The target was a DUF3310 domain-containing protein from unclassified Caudoviricetes.

Target sequence: MNKDMVNHPSHYNKGKYEVIDVIEDWRLGFSLGNAIKYIARCEHKGNKKQDLEKAMFYVKRFYEKQIQEPLHEEGYNIKLENVLNDWGLSPMLTLSIYYIYRYALGLEHINIMIEVHRLLSIESEKEE

Starting antibody Fv, numbered sequentially along each chain: VH: QVQLVESGGGVVQPGRSLRLSCAASGFTISDYPTHWVRQTTGKGLEWVAIITAYESNKYYADSVKGRLTISRDNSKNTLYLQMNSLRVEDTALYYCARETKLPNSPYSQIDIWGQGTMVTVSS VL: DIQMTQSPSTLSASVGDRVTITCRASQSIFNILAWYQQKPGKAPNLLIYKASNLQSGVPSRFSGSGSGTEFTLTISSLQPDDFATYYCQQELELITFGQGTRVEIK

Predicted starting complex, target first:
């Protein structure tokens, strides 16, 4: 169920996507779900570098542990393009979410997480 | 030498079925995402479907959902497109294509194409 | 749904000309764009991936640029072998091709 209709009535919330709803719709597990959470919040919570370091930790954990997540044969109800337009993140953060999404669909090998980690690292260094 | 060879095209009446094959050589077909892409003179290239490498997830263009089915037989190293309830609009040259993973990068891109097999749907 | 629109649809040029083909996405696709060349009677060939990266074996006269919604394929000095149809392709959400740009001899 999409929580947008409960917490953000449709007449006030065109295109707004809550992080927890995206994580649940894309059926992400603990590590990738936390990665998405910290990526999505990092520009809003006052410590972007620390949030990105947390996202990087979960991406690295996922890859190094070779975590298996169930793949889904169907697409998701929440389309990537709508999330990216709603969240308006920087290019590196947006590409990171894109690759996690493609991995969840089975369109990328787990090695894509090396690239996600690299993108997040580049973005975190901009906060010096 | 990496190669894809399509076959099974032909002339069929609307509403009928046709199965296209794509034989892979020089690589193991299950190791790469593979696609069907079709082409007409009026619309150019149109992506049809993908089957993923490891888990065999399948995704389709909206225009073909429910009528066309992509599949793979790993023992024959062959990709298939089952085409049901064919329409005149499905008339096209059908390519199979493979993604290639780029060196020192997790990126992949459609890079290897077959020669195509022609499907004509007409009364 | 992400639509890709190429401009122009047909382009007449002479050998040695600088040729520019543009591709517009209906929304930002960042740099997730590829360019393909197709000669008559042949399968498409990959030229450019991720907007600006030249595929192995592609002559250096080809270059790609752009990000977001606007992308350009440039041929710095057109050669006889370059008379072909060119397609852009997005892969942000599945796959969509542009309608193609046919480059023909003037």
């Amino acid at each position: 169920m999409n929580k947008d209709m409960v917490n953000h009535p449709s007449h006030y919330n065109k295109g707004k996507y809550e992080v927890i709803d995206v994580i649940e719709d894309w059926r992400l597990g603990f590590s990738l779900g936390n990665a998405i959470k910290y990526i999505a919040r990092c520009e809003h919570k006052g410590n972007k570098k620390q949030d990105l370091e947390k996202a990087m930790f979960y991406v690295k954990r996922f890859y190094e542990k070779q975590i298996q997540e169930p793949l889904h044969e169907e697409g998701y109800n929440i389309k990537l393009e709508n999330v990216l337009n709603d969240w308006g993140l920087s290019p590196m953060l947006t590409l990171s979410i894109y690759y996690i999404y493609r991995y969840a669909l089975g369109l990328e090998h787990i090695n894509i997480m090396i690239e996600v980690h690299r993108l997040l690292s580049i973005e975190s260094e901009k906060e010096e | 030498q990496v190669q894809l060879v399509e076959s099974g095209g032909g002339v069929v009446q609307p509403g009928r079925s046709l199965r296209l094959s794509c034989a892979a050589s020089g690589f193991t077909i299950s190791d790469y995402p593979t696609h069907w892409v079709r082409q007409t003179t009026g619309k150019g290239l149109e992506w049809v479907a993908i089957i993923t490498a490891y888990e065999s997830n399948k995704y389709y263009a909206d225009s073909v959902k429910g009528r066309l089915t992509i599949s793979r037989d790993n023992s024959k190293n062959t990709l298939y497109l089952q085409m049901n309830s064919l329409r005149v609009e499905d008339t096209a040259l059908y390519y199979c294509a493979r993604e290639t993973k780029l060196p020192n990068s997790p990126y992949s891109q459609i890079d290897i194409w077959g020669q195509g097999t022609m499907v004509t749907v007409s009364s | 749904d992400i639509q890709m629109t190429q401009s122009p649809s047909t382009l007449s040029a002479s050998v040695g000309d600088r040729v520019t083909i543009t591709c517009r996405a209906s929304q930002s696709i960042f740099n997730i764009l590829a360019w393909y060349q197709q000669k008559p009677g042949k399968a498409p060939n990959l030229l450019i991936y991720k907007a600006s990266n030249l595929q192995s074996g592609v002559p250096s006269r080809f270059s790609g640029s752009g990000s977001g919604t606007e992308f350009t394929l440039t041929i710095s000095s057109l050669q006889p072998d370059d008379f072909a149809t060119y397609y852009c392709q997005q892969e942000l959400e599945l796959i969509t091709f542009g309608q193609g740009t046919r480059v023909e001899i003037k």

All structures and binding effects described here came from computation, not measurement.

The first variant combined H:Tyr59Asp and L:Leu92Ser (H: marks the binder's heavy chain, L: its light chain, and target residues have no prefix). The pair was predicted to be highly detrimental to binding. H:Tyr59 had rested against Leu105 and Leu107 and hydrogen-bonded to the Leu105 backbone, while L:Leu92 had touched Leu80 and Tyr98. The variant could not be placed reliably, perhaps because small polar side chains suited neither hydrophobic patch.

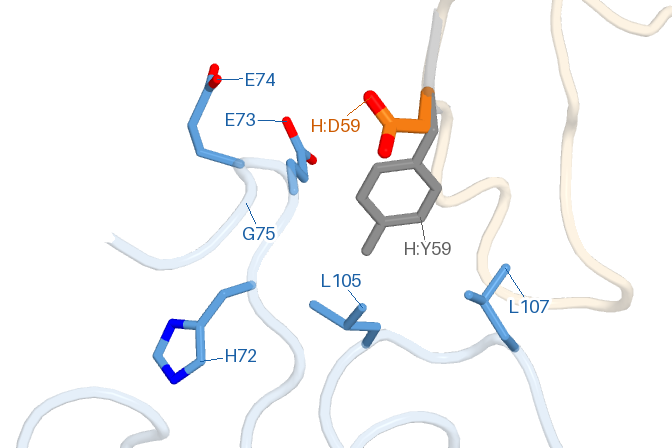
H:Tyr59Asp overlaid on the earlier pose near Leu105 and Leu107, with the old side chain gray, the new one orange and target residues blue. These views use one predicted model apiece and draw its polar contacts as dashes; the discussion ignores those that don't recur across predictions.

Predicted binding after H:Thr52Tyr, L:Asn31Tyr and L:Glu91Trp was far worse than that of the current lead, still the starting design. H:Thr52 had sat against Gly106 and Leu107, L:Asn31 had grazed Leu95, and L:Glu91 had formed a salt bridge with Arg102. No dependable pose emerged, so crowding by three aromatic side chains and the lost charge were only possible explanations.

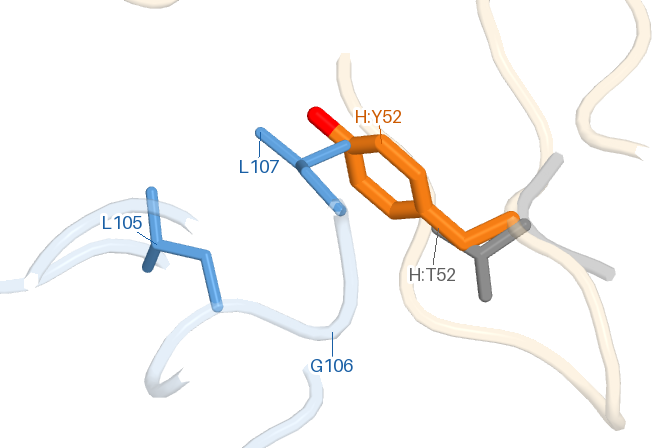
H:Thr52Tyr overlaid on the earlier pose beside Leu105, Gly106 and Leu107.

H:Tyr59Asp with H:Pro106Leu gave much weaker modelled binding than the current lead. H:Pro106, in CDR-H3, had contacted Ile112 and Glu115, and the new pose was again uncertain. The recurrence of H:Tyr59Asp suggested that a carboxylate was a poor neighbour for the target's leucines, although neither variant isolated it.

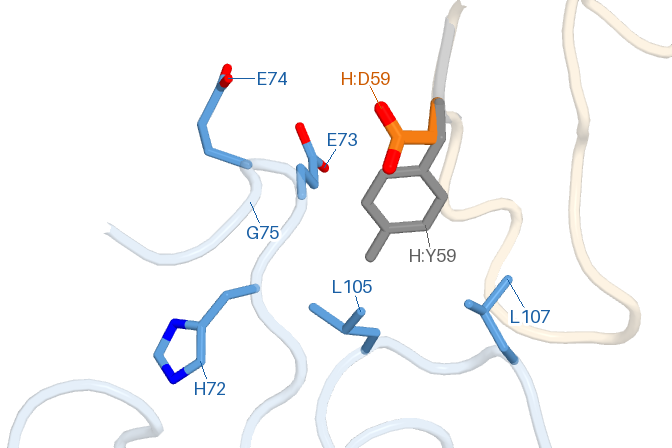
H:Tyr59Asp overlaid on the earlier pose near His72, Leu105 and Leu107.

Relative to the current lead, H:Tyr54Arg and H:Asn57Arg strengthened the predicted association. In CDR-H2, H:Tyr54 had lacked a steady partner, whereas arginine lay against Tyr103 and hydrogen-bonded to its backbone. H:Arg57 kept asparagine's bond to the His72 backbone, gave up the one to Leu105 and leaned on Leu71, whose backbone now bonded to H:Glu55. Arginine's reach and hydrogen-bond donors plausibly suited these exposed backbone groups. Both swaps were carried forward.

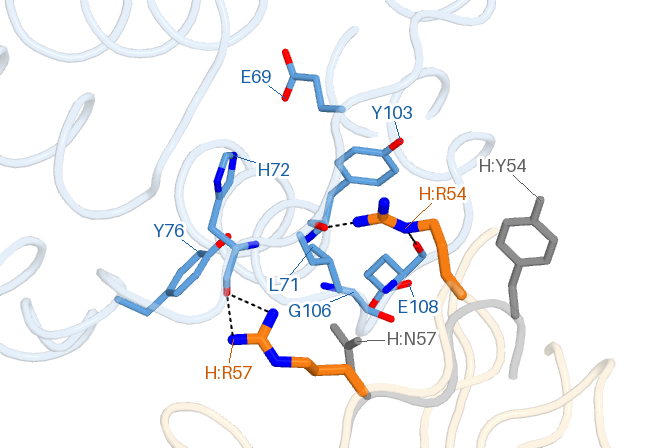
H:Asn57Arg and H:Tyr54Arg with Leu71, His72, Tyr76 and Tyr103.

When H:Thr52Trp, L:Asn31Tyr and L:Leu92Phe were set against the current lead, the predicted advantage went heavily to the lead. Tryptophan added contact with Glu108, and tyrosine hydrogen-bonded to Tyr99 and Glu115, but phenylalanine lost Leu80. The binder also shifted, and H:Tyr59 no longer nestled against Leu105. The bulky residues may have won their contacts at the expense of the overall fit.

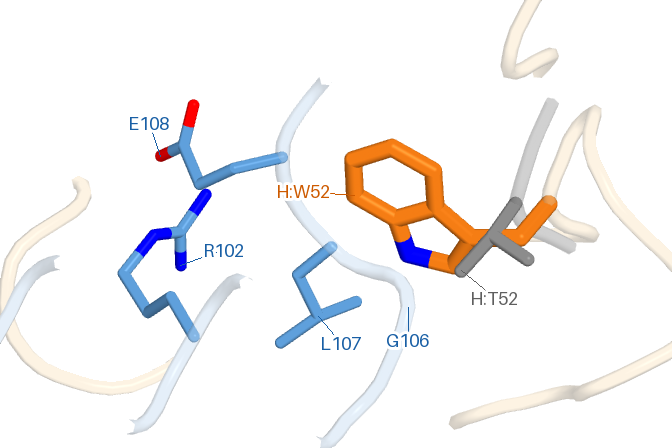
H:Thr52Trp with Arg102, Gly106, Leu107 and Glu108.

For binding, H:Arg54Ser, H:Arg57Ile and L:Lys50Glu were computed to be detrimental. Serine let go of Tyr103, isoleucine kept Leu71 but lost the His72 bond, and glutamate merely brushed Tyr99, to which lysine had hydrogen-bonded. A new salt bridge from H:Lys101 to Glu108 apparently did not make up for these losses.

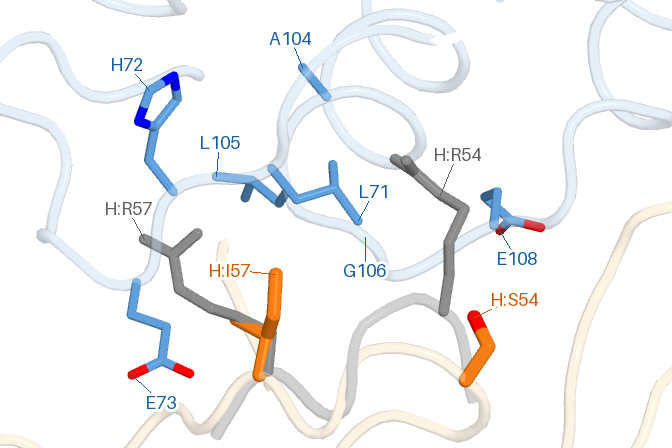
H:Arg57Ile and H:Arg54Ser with Leu71, His72, Leu105 and Glu108.

After H:Arg54Lys, H:Pro106Thr and L:Asn31His, expected binding was worse than that of the current lead. Lysine preserved the charge but not the hold on Tyr103, hinting that charge alone could not reproduce arginine's contacts. Threonine gained Ile112 and a hydrogen bond to Tyr99, while histidine lost a faint contact with Leu95.

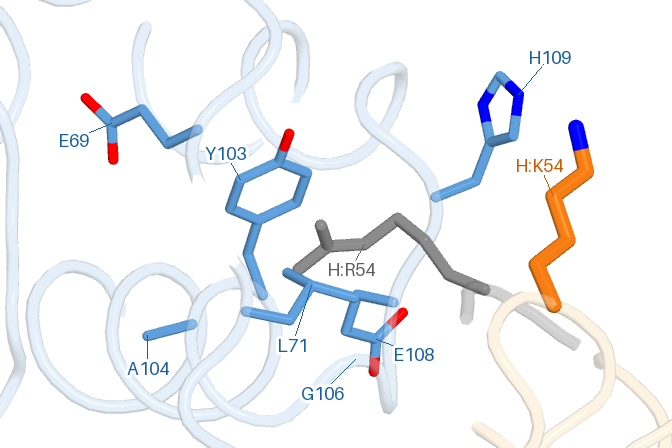
H:Arg54Lys with Tyr103, Glu108 and His109.

H:Arg54Leu with H:Tyr59Asp was predicted to bind far more weakly than the current lead. Neither new residue touched the target steadily, so their predecessors' backbone bonds to Tyr103 and Leu105 vanished, and the binder moved. CDR-H2 had seemingly lost two footholds at once.

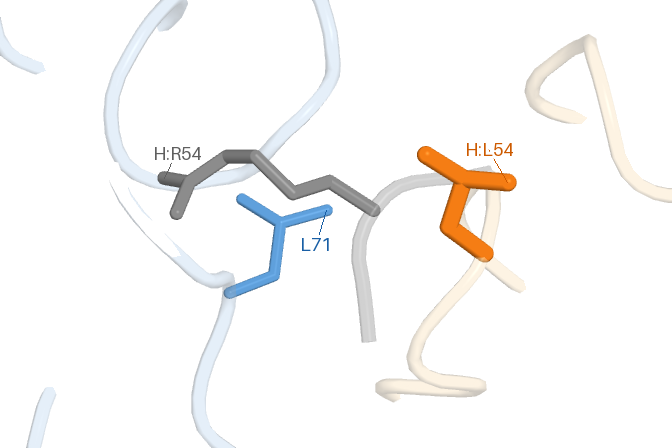
H:Arg54Leu near Leu71, with the old binder overlaid on the new pose.

Relative to the current lead, H:Tyr59Ser, H:Tyr107Arg and L:Glu93Gly greatly weakened the modelled association. In a shifted pose, serine kept the Leu105 backbone bond but not the ring's packing against the leucines. Arginine lost the Glu115 contacts and brought positive charge near Arg102, while glycine gave up a hydrogen bond to Tyr101. Any of these could have contributed.

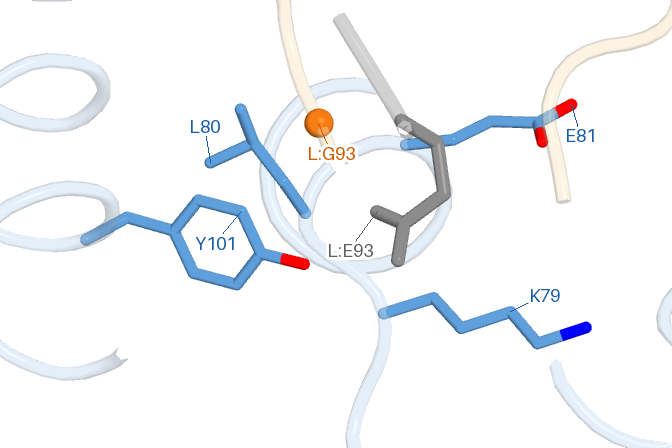
L:Glu93Gly with Lys79, Leu80, Glu81 and Tyr101.

H:Arg54Asp with L:Glu91Pro left the current lead with a large predicted advantage. Aspartate lost Tyr103, and proline kept the backbone bond to Tyr98 but not the Arg102 salt bridge. H:Glu99 paired with Arg102 instead, yet the binder shifted, possibly because proline constrained CDR-L3.

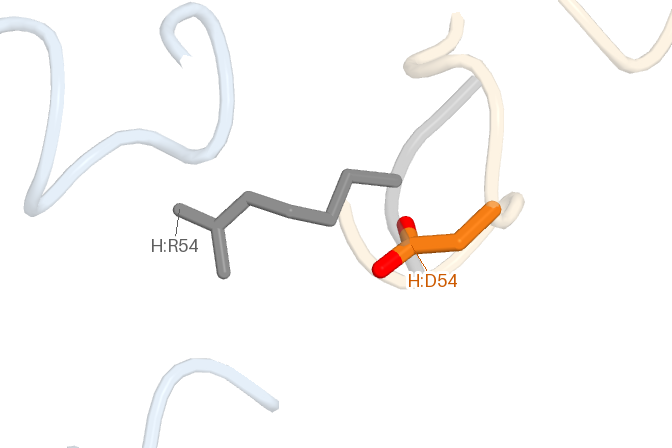
H:Arg54Asp, with the old binder overlaid on the new pose and no target residue near enough to draw.

H:Arg54Asp with L:Glu91Gln was roughly neutral for predicted binding, and the lead stood. Aspartate again lacked a partner and H:Glu99 again took over Arg102, but glutamine added a side-chain hydrogen bond to Tyr98. The comparison implicated proline in the previous large drop. It also showed that H:Arg54 could be spared in this setting, perhaps through compensating contacts.

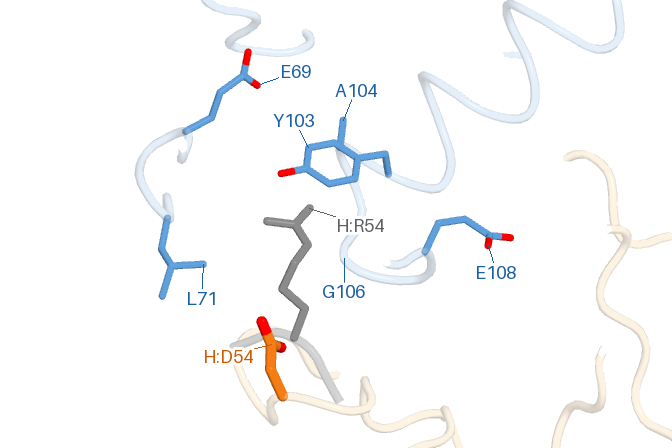
H:Arg54Asp with Glu69, Tyr103 and Glu108.

Computed binding after H:Glu55Gly and L:Phe30Ile was on par with that of the current lead, and neither swap was kept. Glycine abandoned Pro70 and Leu71, while isoleucine held Thr94 and traded Leu84 for Leu95. Elsewhere, L:Gln27 bonded to Asn85 and H:Arg54 lost Tyr103, so gains and losses may have cancelled.

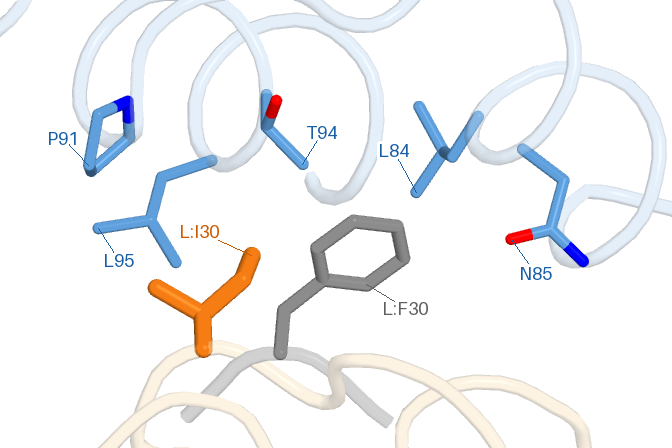
L:Phe30Ile with Leu84, Thr94 and Leu95.

H:Pro106Ser with H:Tyr107Phe gave stronger predicted binding than the current lead. Serine touched Tyr99 as well as Glu115, but phenylalanine lost the Glu115 contacts and only skimmed Tyr99, so local contacts hardly explained the gain. A more flexible CDR-H3 might have allowed the new salt bridges from H:Glu99 to Arg102 and H:Lys101 to Glu108, although that lysine also approached the like-charged Arg102. This variant became the lead.

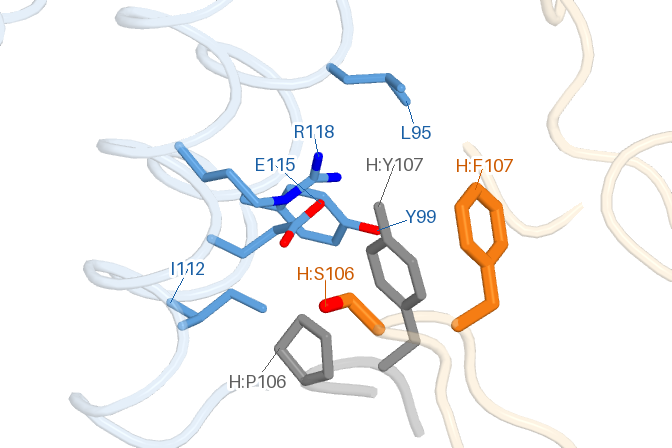
H:Pro106Ser and H:Tyr107Phe with Tyr99, Ile112 and Glu115.

Relative to the current lead, H:Arg57Leu and L:Ser28Asn left the predicted association about the same and were set aside. Leucine kept Leu71 and exchanged the His72 bond for contact with Glu73. Serine had only grazed Glu81, whereas asparagine hydrogen-bonded to Asn85, possibly offsetting that loss.

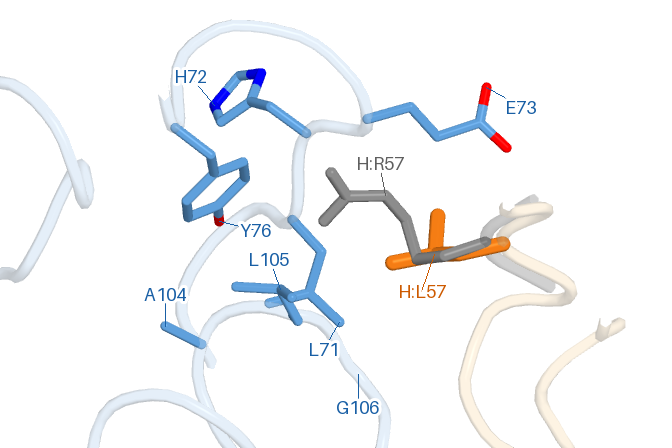
H:Arg57Leu with Leu71, His72 and Glu73.

With L:Phe30Ile, L:Glu91Arg and L:Leu92Tyr, the computed advantage lay with the current lead by a wide margin. Isoleucine again traded Leu84 for Leu95, and tyrosine retained Leu80 and Tyr98. Arginine, however, put a positive charge beside Arg102, which lost its salt bridges to both L:Glu91 and H:Glu99. Repulsion was a likely contributor, though it was not tested alone.

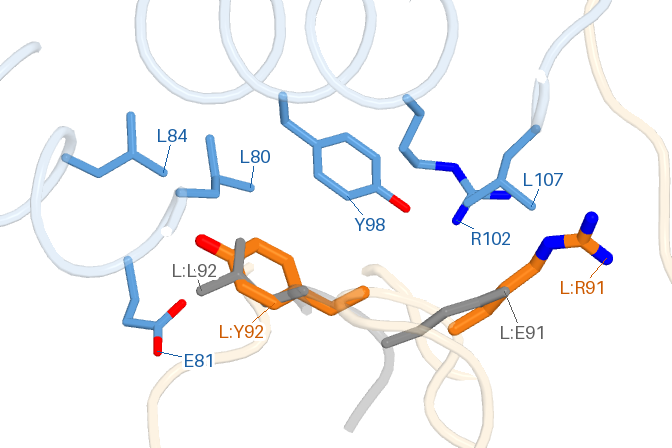
L:Leu92Tyr and L:Glu91Arg with Leu80, Tyr98 and Arg102.

H:Pro33Asn, H:Glu55Gly and L:Phe30Ile were predicted to be beneficial for binding, and all were kept. In CDR-H1, proline had made no steady contact, whereas asparagine hydrogen-bonded to the Leu107 backbone. Glycine largely released Leu71, and isoleucine settled against Thr94 and Leu95. L:Asp1 gained a salt bridge to Lys79, while those from H:Glu99 and H:Lys101 disappeared. Since H:Glu55Gly and L:Phe30Ile had been neutral together, H:Pro33Asn probably mattered, although that comparison involved an earlier lead.

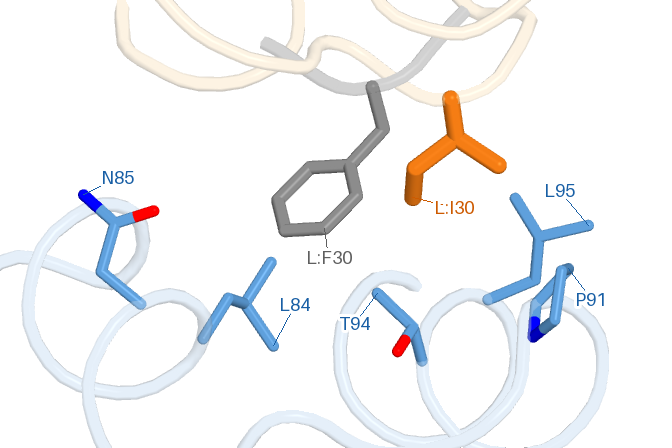
L:Phe30Ile with Leu84, Asn85, Thr94 and Leu95.

This was the best design overall, with a confidently modelled interface and far better predicted binding than the start. It carried H:Pro33Asn, H:Tyr54Arg, H:Glu55Gly, H:Asn57Arg, H:Pro106Ser, H:Tyr107Phe and L:Phe30Ile.

Final sequence: VH: QVQLVESGGGVVQPGRSLRLSCAASGFTISDYNTHWVRQTTGKGLEWVAIITARGSRKYYADSVKGRLTISRDNSKNTLYLQMNSLRVEDTALYYCARETKLPNSSFSQIDIWGQGTMVTVSS VL: DIQMTQSPSTLSASVGDRVTITCRASQSIINILAWYQQKPGKAPNLLIYKASNLQSGVPSRFSGSGSGTEFTLTISSLQPDDFATYYCQQELELITFGQGTRVEIK

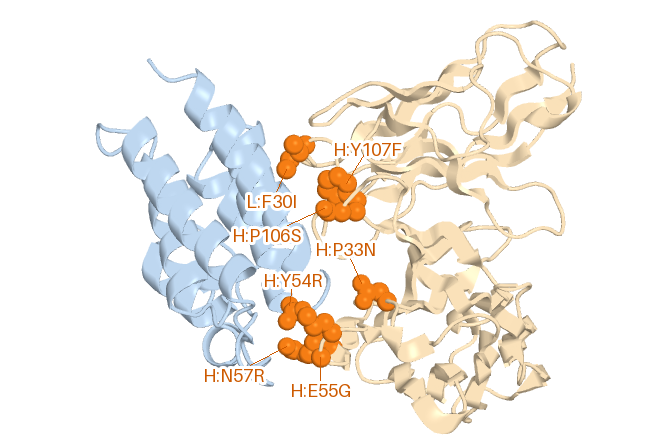
The whole final complex, with the target pale blue, the binder pale orange and side chains that differ from the start as orange spheres.

On the heavy chain, the predictions favored side chains able to hydrogen-bond to the target's backbone: H:Asn33 at Leu107, H:Arg54 at Tyr103 and Glu108, H:Arg57 at His72, and H:Tyr59 at Leu105, with its ring also covering Leu105 and Leu107. Each arginine could be replaced without clear cost in one combination. Compact H:Thr52 fitted beside Gly106, and the H:Ser106 and H:Phe107 pair was preferred near Tyr99 and Glu115.

On the light chain, they favored aliphatic L:Ile30, L:Ile32 and L:Leu92 against the helical surface of Leu80, Leu84, Thr94, Leu95 and Tyr98. Around these, L:Glu91 met Arg102, L:Glu93 met Tyr101 and L:Asp1 met Lys79. Glutamine was tolerated in place of L:Glu91 when another acid served Arg102.

The predictions disfavored variants that removed the H:Tyr59 ring, put aromatics in place of H:Thr52, replaced L:Leu92 with serine or an aromatic, or changed L:Glu91 to proline, tryptophan or arginine. Because swaps always came in groups, these preferences were firmer for the combinations than for any single residue.